# Side-chain changes in a nanobody designed against NapD

The surface covered by the nanobody lay across several strands and adjoining loops of the chaperone NapD from Zooshikella, whose sequence here may represent a single domain. All structures and binding effects were computational predictions, and none was measured experimentally.

Target sequence: MPSCNADSLPHFSSIIIYCLPDKNKQVIPALQSQAGTEVYSTDGKGKIIALLESPDYSSLMSSLKTFSHLPFVISCQLVFHYAADNEVAHEFFEKSLH

Starting nanobody: QVQLQESGGGLVQPGGSLRLSCAASGFTPNIFEDRWYRQAPGEEREFVAFILIRSGRTNYADSVKGRFTISRDNGKNTLYLQMNSLKPEDTAVYFCVAFDVLSPPSWGQGTQVTVSS

The predicted pose of the binder on its target:
Amino acid sequence: MPSCNADSLPHFSSIIIYCLPDKNKQVIPALQSQAGTEVYSTDGKGKIIALLESPDYSSLMSSLKTFSHLPFVISCQLVFHYAADNEVAHEFFEKSLH
Amino acid sequence: QVQLQESGGGLVQPGGSLRLSCAASGFTPNIFEDRWYRQAPGEEREFVAFILIRSGRTNYADSVKGRFTISRDNGKNTLYLQMNSLKPEDTAVYFCVAFDVLSPPSWGQGTQVTVSS
Repeated sequence: MPSCNADSLPHFSSIIIYCLPDKNKQVIPALQSQAGTEVYSTDGKGKIIALLESPDYSSLMSSLKTFSHLPFVISCQLVFHYAADNEVAHEFFEKSLH
Repeated sequence: QVQLQESGGGLVQPGGSLRLSCAASGFTPNIFEDRWYRQAPGEEREFVAFILIRSGRTNYADSVKGRFTISRDNGKNTLYLQMNSLKPEDTAVYFCVAFDVLSPPSWGQGTQVTVSS
């Protein structure tokens, strides 16, 4: 990957991850280990709100696929997607656990 | 719902400095990022800078890097833009924007900055 000395702006996405309620504590570190992922809040009962910083839309979609395949995750939903140089509020879509 | 109020704009000579403020009121627990944008007459809106609320990490447009500093006082829910070495091309209406993880972004009404001899 080339160095990021260029001032390209990252994408920021808010994501709701639903997981098995009794596995909430186990899912959080798995999410936090993913590049660009910050766990923002959780109800402690299977709803986790995460912020994902990604370099482009393709990386965002790859991360959503990864999240949906984590153990104990039921689904993940994109809530908002902001490309920094093009301010676009993106309606959420659902991804189900496979 | 958050409301944003910019202040600190004005007329300044080239090479001068201004400090813009953006006060947030209302409930703001899920805001993750504040930004400054600017818009000159007849131009599209242009990104100036952002700051991430939790980490404090910042990013700047190339045109302002080294001259402008974004900062935030989390205790006062106030965003700042320190503008040094101002140039005529910095003339614009400056807007603050707050980005929320669960709600659409909130925009201020803007404050005019004019850099002229």

The target's strands presented aromatic F12, Y40, F80 and Y82, aliphatic I49 and L51, polar S14, and acidic E38 and E53. Its L9 and P10 lay in a loop. The 117-residue nanobody, numbered sequentially rather than by an antibody scheme, met this surface mainly through its three binding loops, CDR1 to CDR3. In each round, a script changed the working design, the best so far, and the variant was compared with it.

## 1. Positions 32, 54 and 105

The first round changed F to L at position 32 (CDR1), R to S at 54 (CDR2) and P to A at 105 (CDR3). The binder's F32 had nestled among target F12, Y40, L51 and Y82. R54 had formed a salt bridge with target E38, lain against Y40 and hydrogen-bonded to its backbone, while P105 had rested on Y82.

The variant ranked far worse and was discarded. It could not be placed reliably on the target. Losing the aromatic ring or the charge pair may have been responsible, but neither was tested alone.

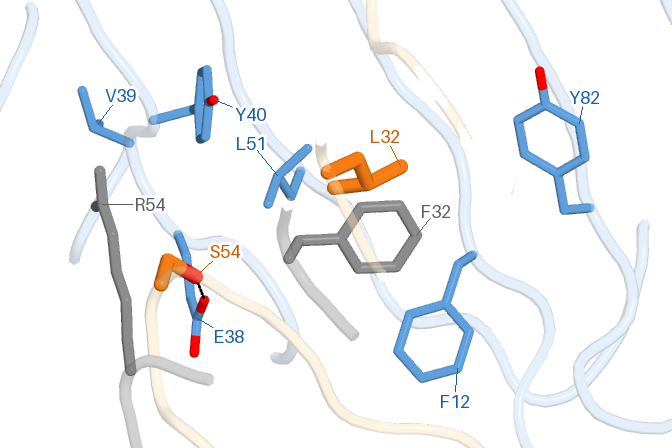
F to L at 32 and R to S at 54 near target F12, E38, Y40, L51 and Y82, with old side chains gray, new ones orange and target residues blue. Here and below, any dashes link polar atoms that lie close in one sampled model; only those that persist from model to model count as bonds in the text.

## 2. Position 33

In CDR1, E to M at position 33 replaced an acid that had lain against target F12.

Predicted affinity fell sharply, and E33 stayed. No dependable binding arrangement emerged. Methionine would ordinarily suit an aromatic neighbor, so the contacts did not explain the loss.

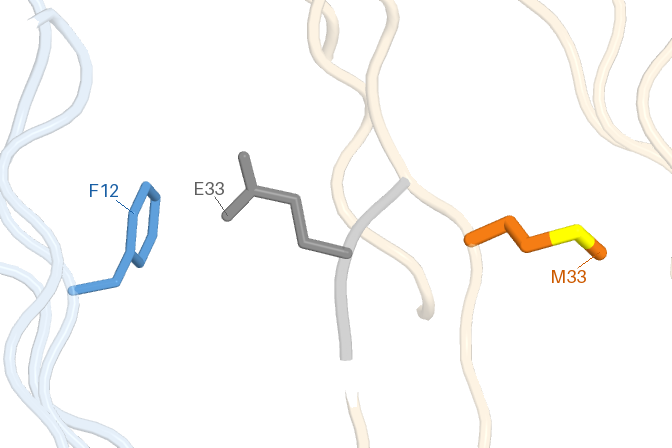
E to M at 33 beside target F12, with the variant laid onto the earlier design's pose.

## 3. Positions 31, 57 and 104

This round combined I to M at position 31 (CDR1), R to W at 57 (CDR2) and P to I at 104 (CDR3). The backbone of I31 had hydrogen-bonded to target Y40, R57 had paired with target E53, and P104 had leaned on target F80.

The combination was predicted to bind much worse and was dropped. Its placement was uncertain. Tryptophan could not supply the salt bridge, a plausible cost that was inseparable from the other changes.

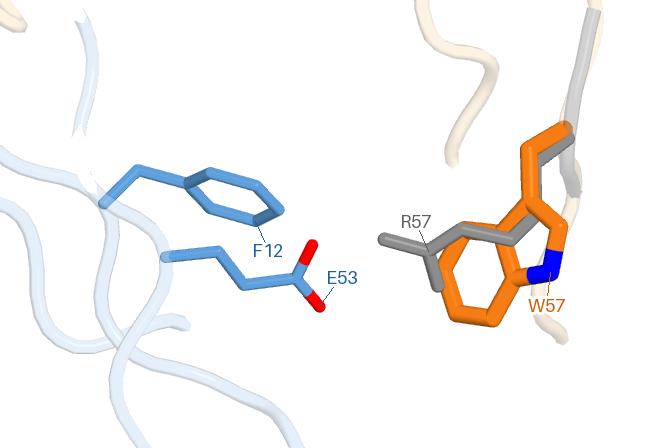
R to W at 57 near target F12 and E53, with the variant laid onto the earlier design's pose.

## 4. Position 105

The change P to S at position 105 exchanged the ring resting on target Y82 for a small polar side chain.

The ranking hardly moved, and proline was retained. Serine only grazed Y82, suggesting that the original contact contributed little.

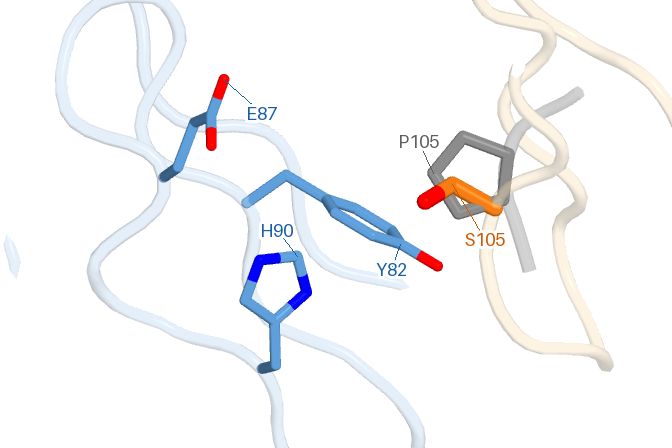
P to S at 105 near target Y82, E87 and H90.

## 5. Positions 101, 102 and 105

CDR3 received V to L at position 101, L to G at 102 and P to Y at 105. V101 had sat against target S14, Y40 and I49, with its backbone hydrogen-bonded to S14. L102 had touched target I49, and P105 target Y82.

A steep fall in predicted affinity ruled the variant out. The modelled complex was too uncertain to interpret. Glycine removed a hydrophobic side chain and tyrosine added bulk, but no single change could be blamed.

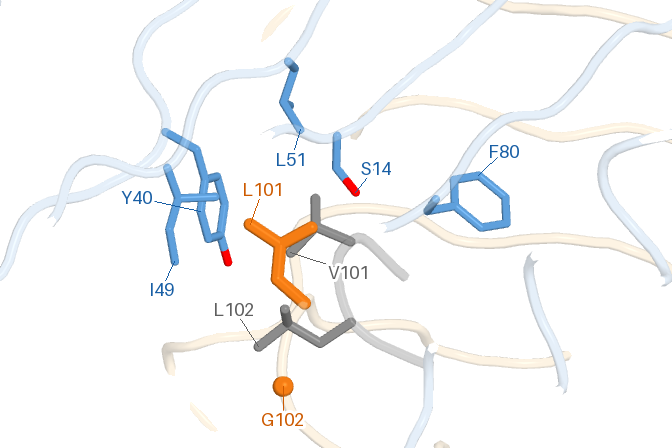
V to L at 101 and L to G at 102 near target S14, Y40, I49, L51 and F80.

## 6. Positions 50 and 103

Here F to Y at position 50 (CDR2) accompanied S to R at 103 (CDR3). F50 had pressed against target P10 and F12, whereas S103 had only brushed target F80 and Y82.

The pair ranked better and entered the working design. Tyrosine preserved the ring's contacts, and arginine stayed as peripheral as serine. These contacts neither explained the gain nor showed which change produced it.

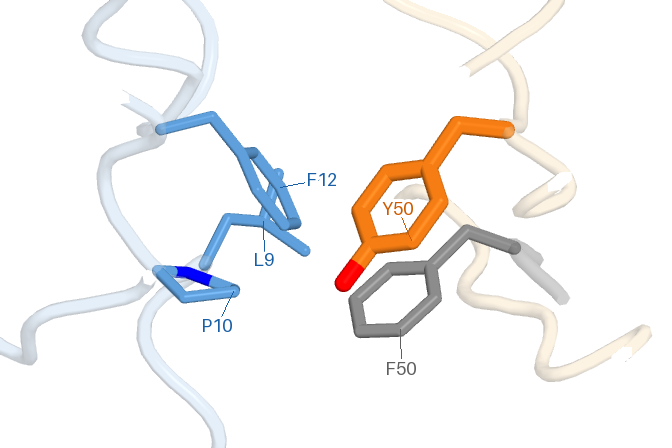
F to Y at 50 near target L9, P10 and F12.

## 7. Positions 30, 31 and 104

The changes were N to D at position 30 and I to R at 31, both in CDR1, with P to F at 104. In the working design, N30 and I31 had only skimmed target Y40, and P104 had lain on target F80.

Predicted affinity fell, so none was kept. D30 lightly touched target Y40 and S41, R31 remained marginal, and F104 still met F80. The binder's D100 gained a backbone hydrogen bond to target Y82. Nothing in these contacts clearly accounted for the decline.

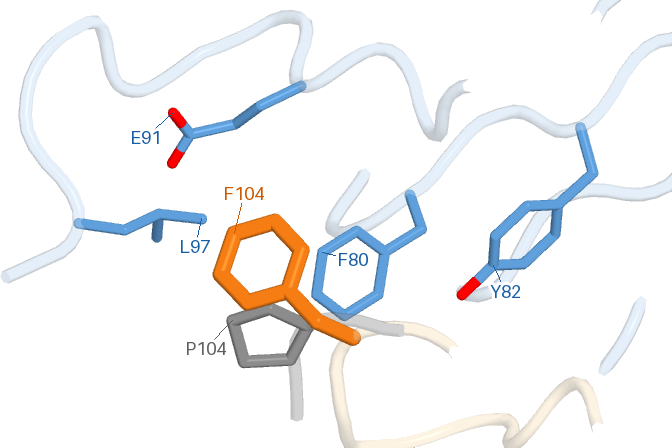
P to F at 104 near target F80, Y82, E91 and L97.

## 8. Position 105

With P to F at position 105, a large aromatic group replaced the proline beside target Y82.

This variant ranked far below the working design and was set aside. Phenylalanine lost the Y82 contact and only just reached target A89. Since serine had been tolerated despite little contact, the likelier problem was accommodating the bulk.

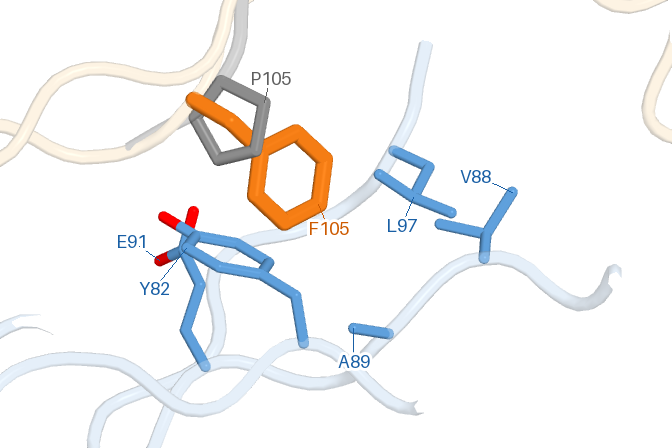
P to F at 105 near target Y82, V88, A89, E91 and L97.

## 9. Positions 32, 101 and 103

This round joined F to I at position 32, V to L at 101 and R to V at 103. F32 had spanned target F12, Y40, L51 and Y82. V101 had met target S14, Y40 and I49, and R103 had brushed F80 and Y82.

The variant was predicted to bind far worse and was rejected. I32 kept Y40 and L51 but lost F12 and Y82. L101 additionally reached L51, V103 stayed peripheral, and the backbone bond from binder D100 to Y82 appeared. The lost aromatic packing was the likeliest cause, though it was not isolated.

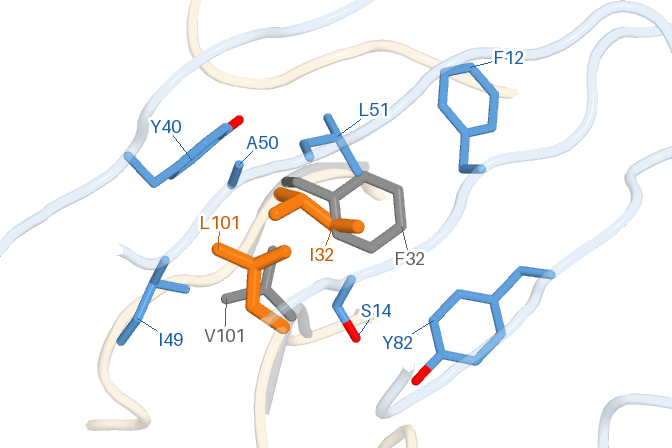
F to I at 32 and V to L at 101 near target F12, S14, Y40, I49, L51 and Y82.

## 10. Position 99

In CDR3, F to L at position 99 shrank a side chain that had rested against target Y82.

Predicted affinity rose, and L99 was carried forward. Leucine kept the contact, while neighboring D100 gained its backbone hydrogen bond to Y82. The smaller residue may have let the loop settle more favorably. That bond had also appeared in rounds 7 and 9, however, so it did not guarantee improvement.

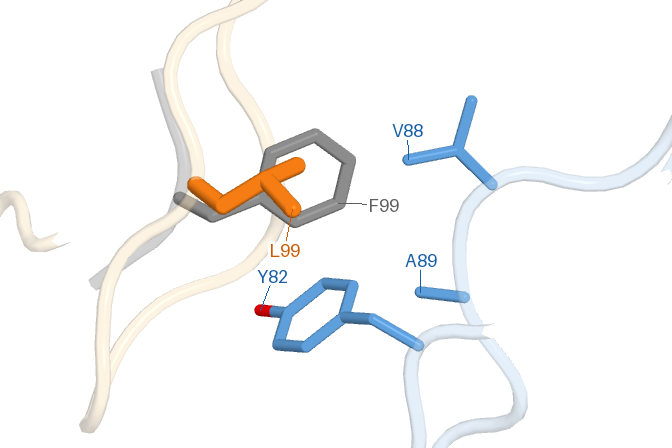
F to L at 99 near target Y82, V88 and A89.

## 11. Position 101

The change V to S at position 101 put a hydroxyl where valine had lain against target S14, Y40 and I49.

The design ranked much worse, and serine was not adopted. The backbone hydrogen bond to S14 survived, but the side-chain packing vanished. This largely hydrophobic patch apparently needed nonpolar bulk to cover it.

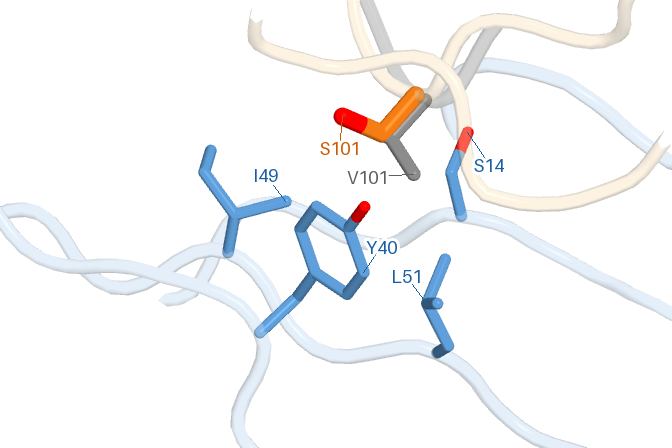
V to S at 101 near target S14, Y40, I49 and L51.

## 12. Position 101

Next, V to L at position 101 lengthened the side chain facing target S14, Y40 and I49.

This design was predicted to bind better and became the working design. Leucine retained valine's contacts, including the backbone bond, and extended to target L51, probably filling the patch more completely. The losses in rounds 5 and 9 therefore more likely arose from the accompanying changes.

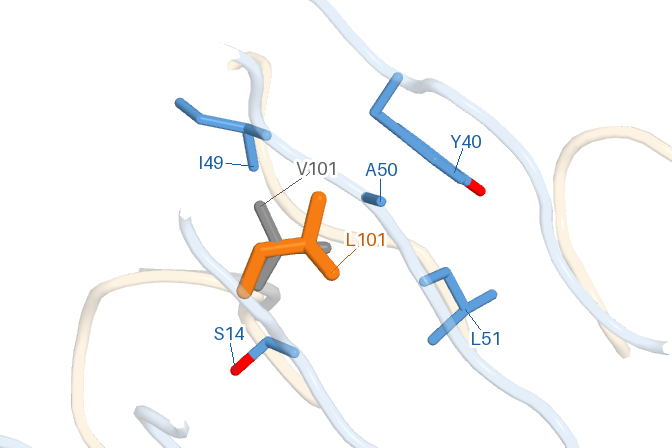
V to L at 101 near target S14, Y40, I49, A50 and L51.

## 13. Position 104

The change P to G at position 104 removed the ring lying on target F80.

Predicted affinity was essentially unchanged, and proline remained. Glycine made only glancing contact with F80 and Y82, and the binder's P105 no longer packed against Y82. Both contacts seemed dispensable.

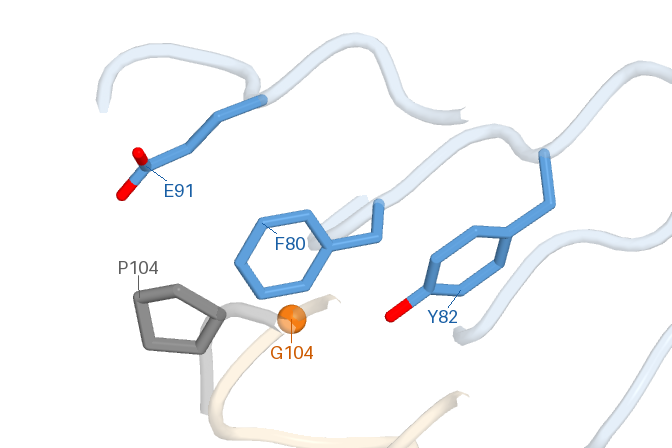
P to G at 104 near target F80, Y82 and E91.

## 14. Position 105

The change P to S at position 105 recurred, with proline now resting on target A89 as well as Y82.

Again the variant ranked about level and was not kept. Serine merely brushed Y82, reinforcing the inference that close packing mattered little here.

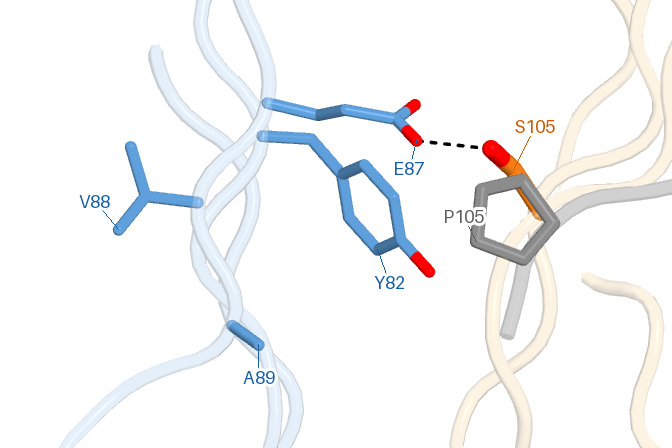
P to S at 105 near target Y82, E87, V88 and A89.

## 15. Position 103

With R to Y at position 103, an aromatic residue replaced an arginine at the fringe of target F80 and Y82.

No clear difference in predicted binding followed, so R103 stayed. Tyrosine was equally peripheral, which suggested that a positive charge was not required here.

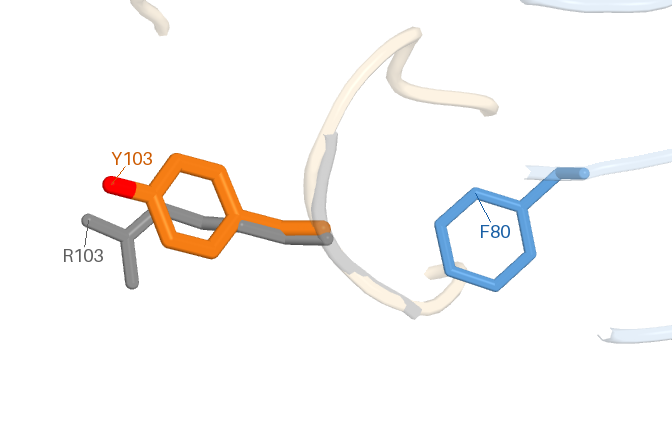
R to Y at 103 near target F80.

## 16. Positions 34, 104 and 105

This round combined D to M at position 34 (CDR1), P to G at 104 and P to S at 105. D34 had made no persistent target contact. P104 had lain on target F80, and P105 on target Y82 and A89.

The variant ranked better, and all three changes were kept. M34 also made no lasting contact, G104 skimmed F80 and Y82, and S105 skimmed Y82 and V88. Each proline replacement had been neutral alone, so the gain could have come from M34 acting within the binder or from the combination. The contacts did not settle this.

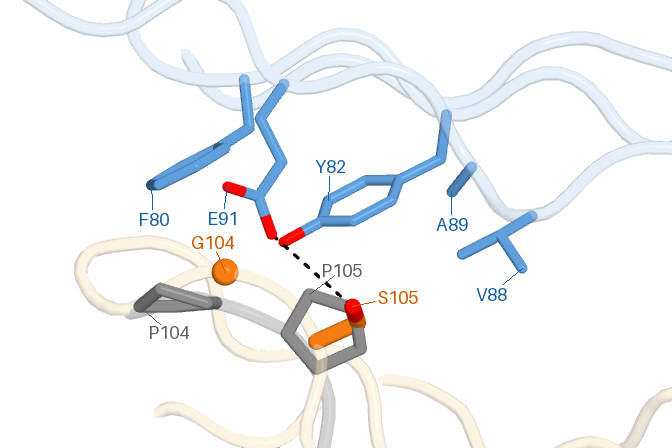
P to G at 104 and P to S at 105 near target F80, Y82, V88, A89 and E91.

## The resulting design and what the target favored

The design from round 16 was the best overall. It ranked far better than the start and had a confidently predicted interface. Its new residues were M34, Y50, L99, L101, R103, G104 and S105.

Final nanobody: QVQLQESGGGLVQPGGSLRLSCAASGFTPNIFEMRWYRQAPGEEREFVAYILIRSGRTNYADSVKGRFTISRDNGKNTLYLQMNSLKPEDTAVYFCVALDLLRGSSWGQGTQVTVSS

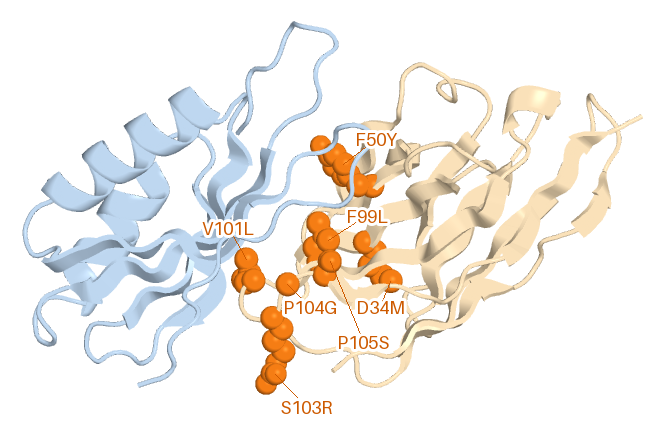
The whole final complex, with the target pale blue, the binder pale orange and side chains differing from the start as orange spheres.

The predictions favored hydrophobic coverage of the target's strands, with side chains sized to each site. The clearest evidence came from binder position 101, where leucine covered target Y40, I49 and L51 while its backbone bonded to S14. Leucine was also preferred to phenylalanine at 99, against target Y82. Binder F32 spanned target F12, Y40, L51 and Y82, Y50 covered P10 and F12, and L102 met I16 and I49. Around this core, binder R54 and R57 paired with target E38 and E53. The case for aromatics at 32 and 50, a hydrophobic residue at 102 and these positive charges rested on contacts and combined changes, and was less certain.

Binder position 103 tolerated either arginine or tyrosine, and 104 and 105 accepted small residues. The predictions argued against a small polar residue at 101, a bulky aromatic at 105 and methionine in place of E33. More tentatively, they disfavored shrinking F32 or giving up either salt bridge.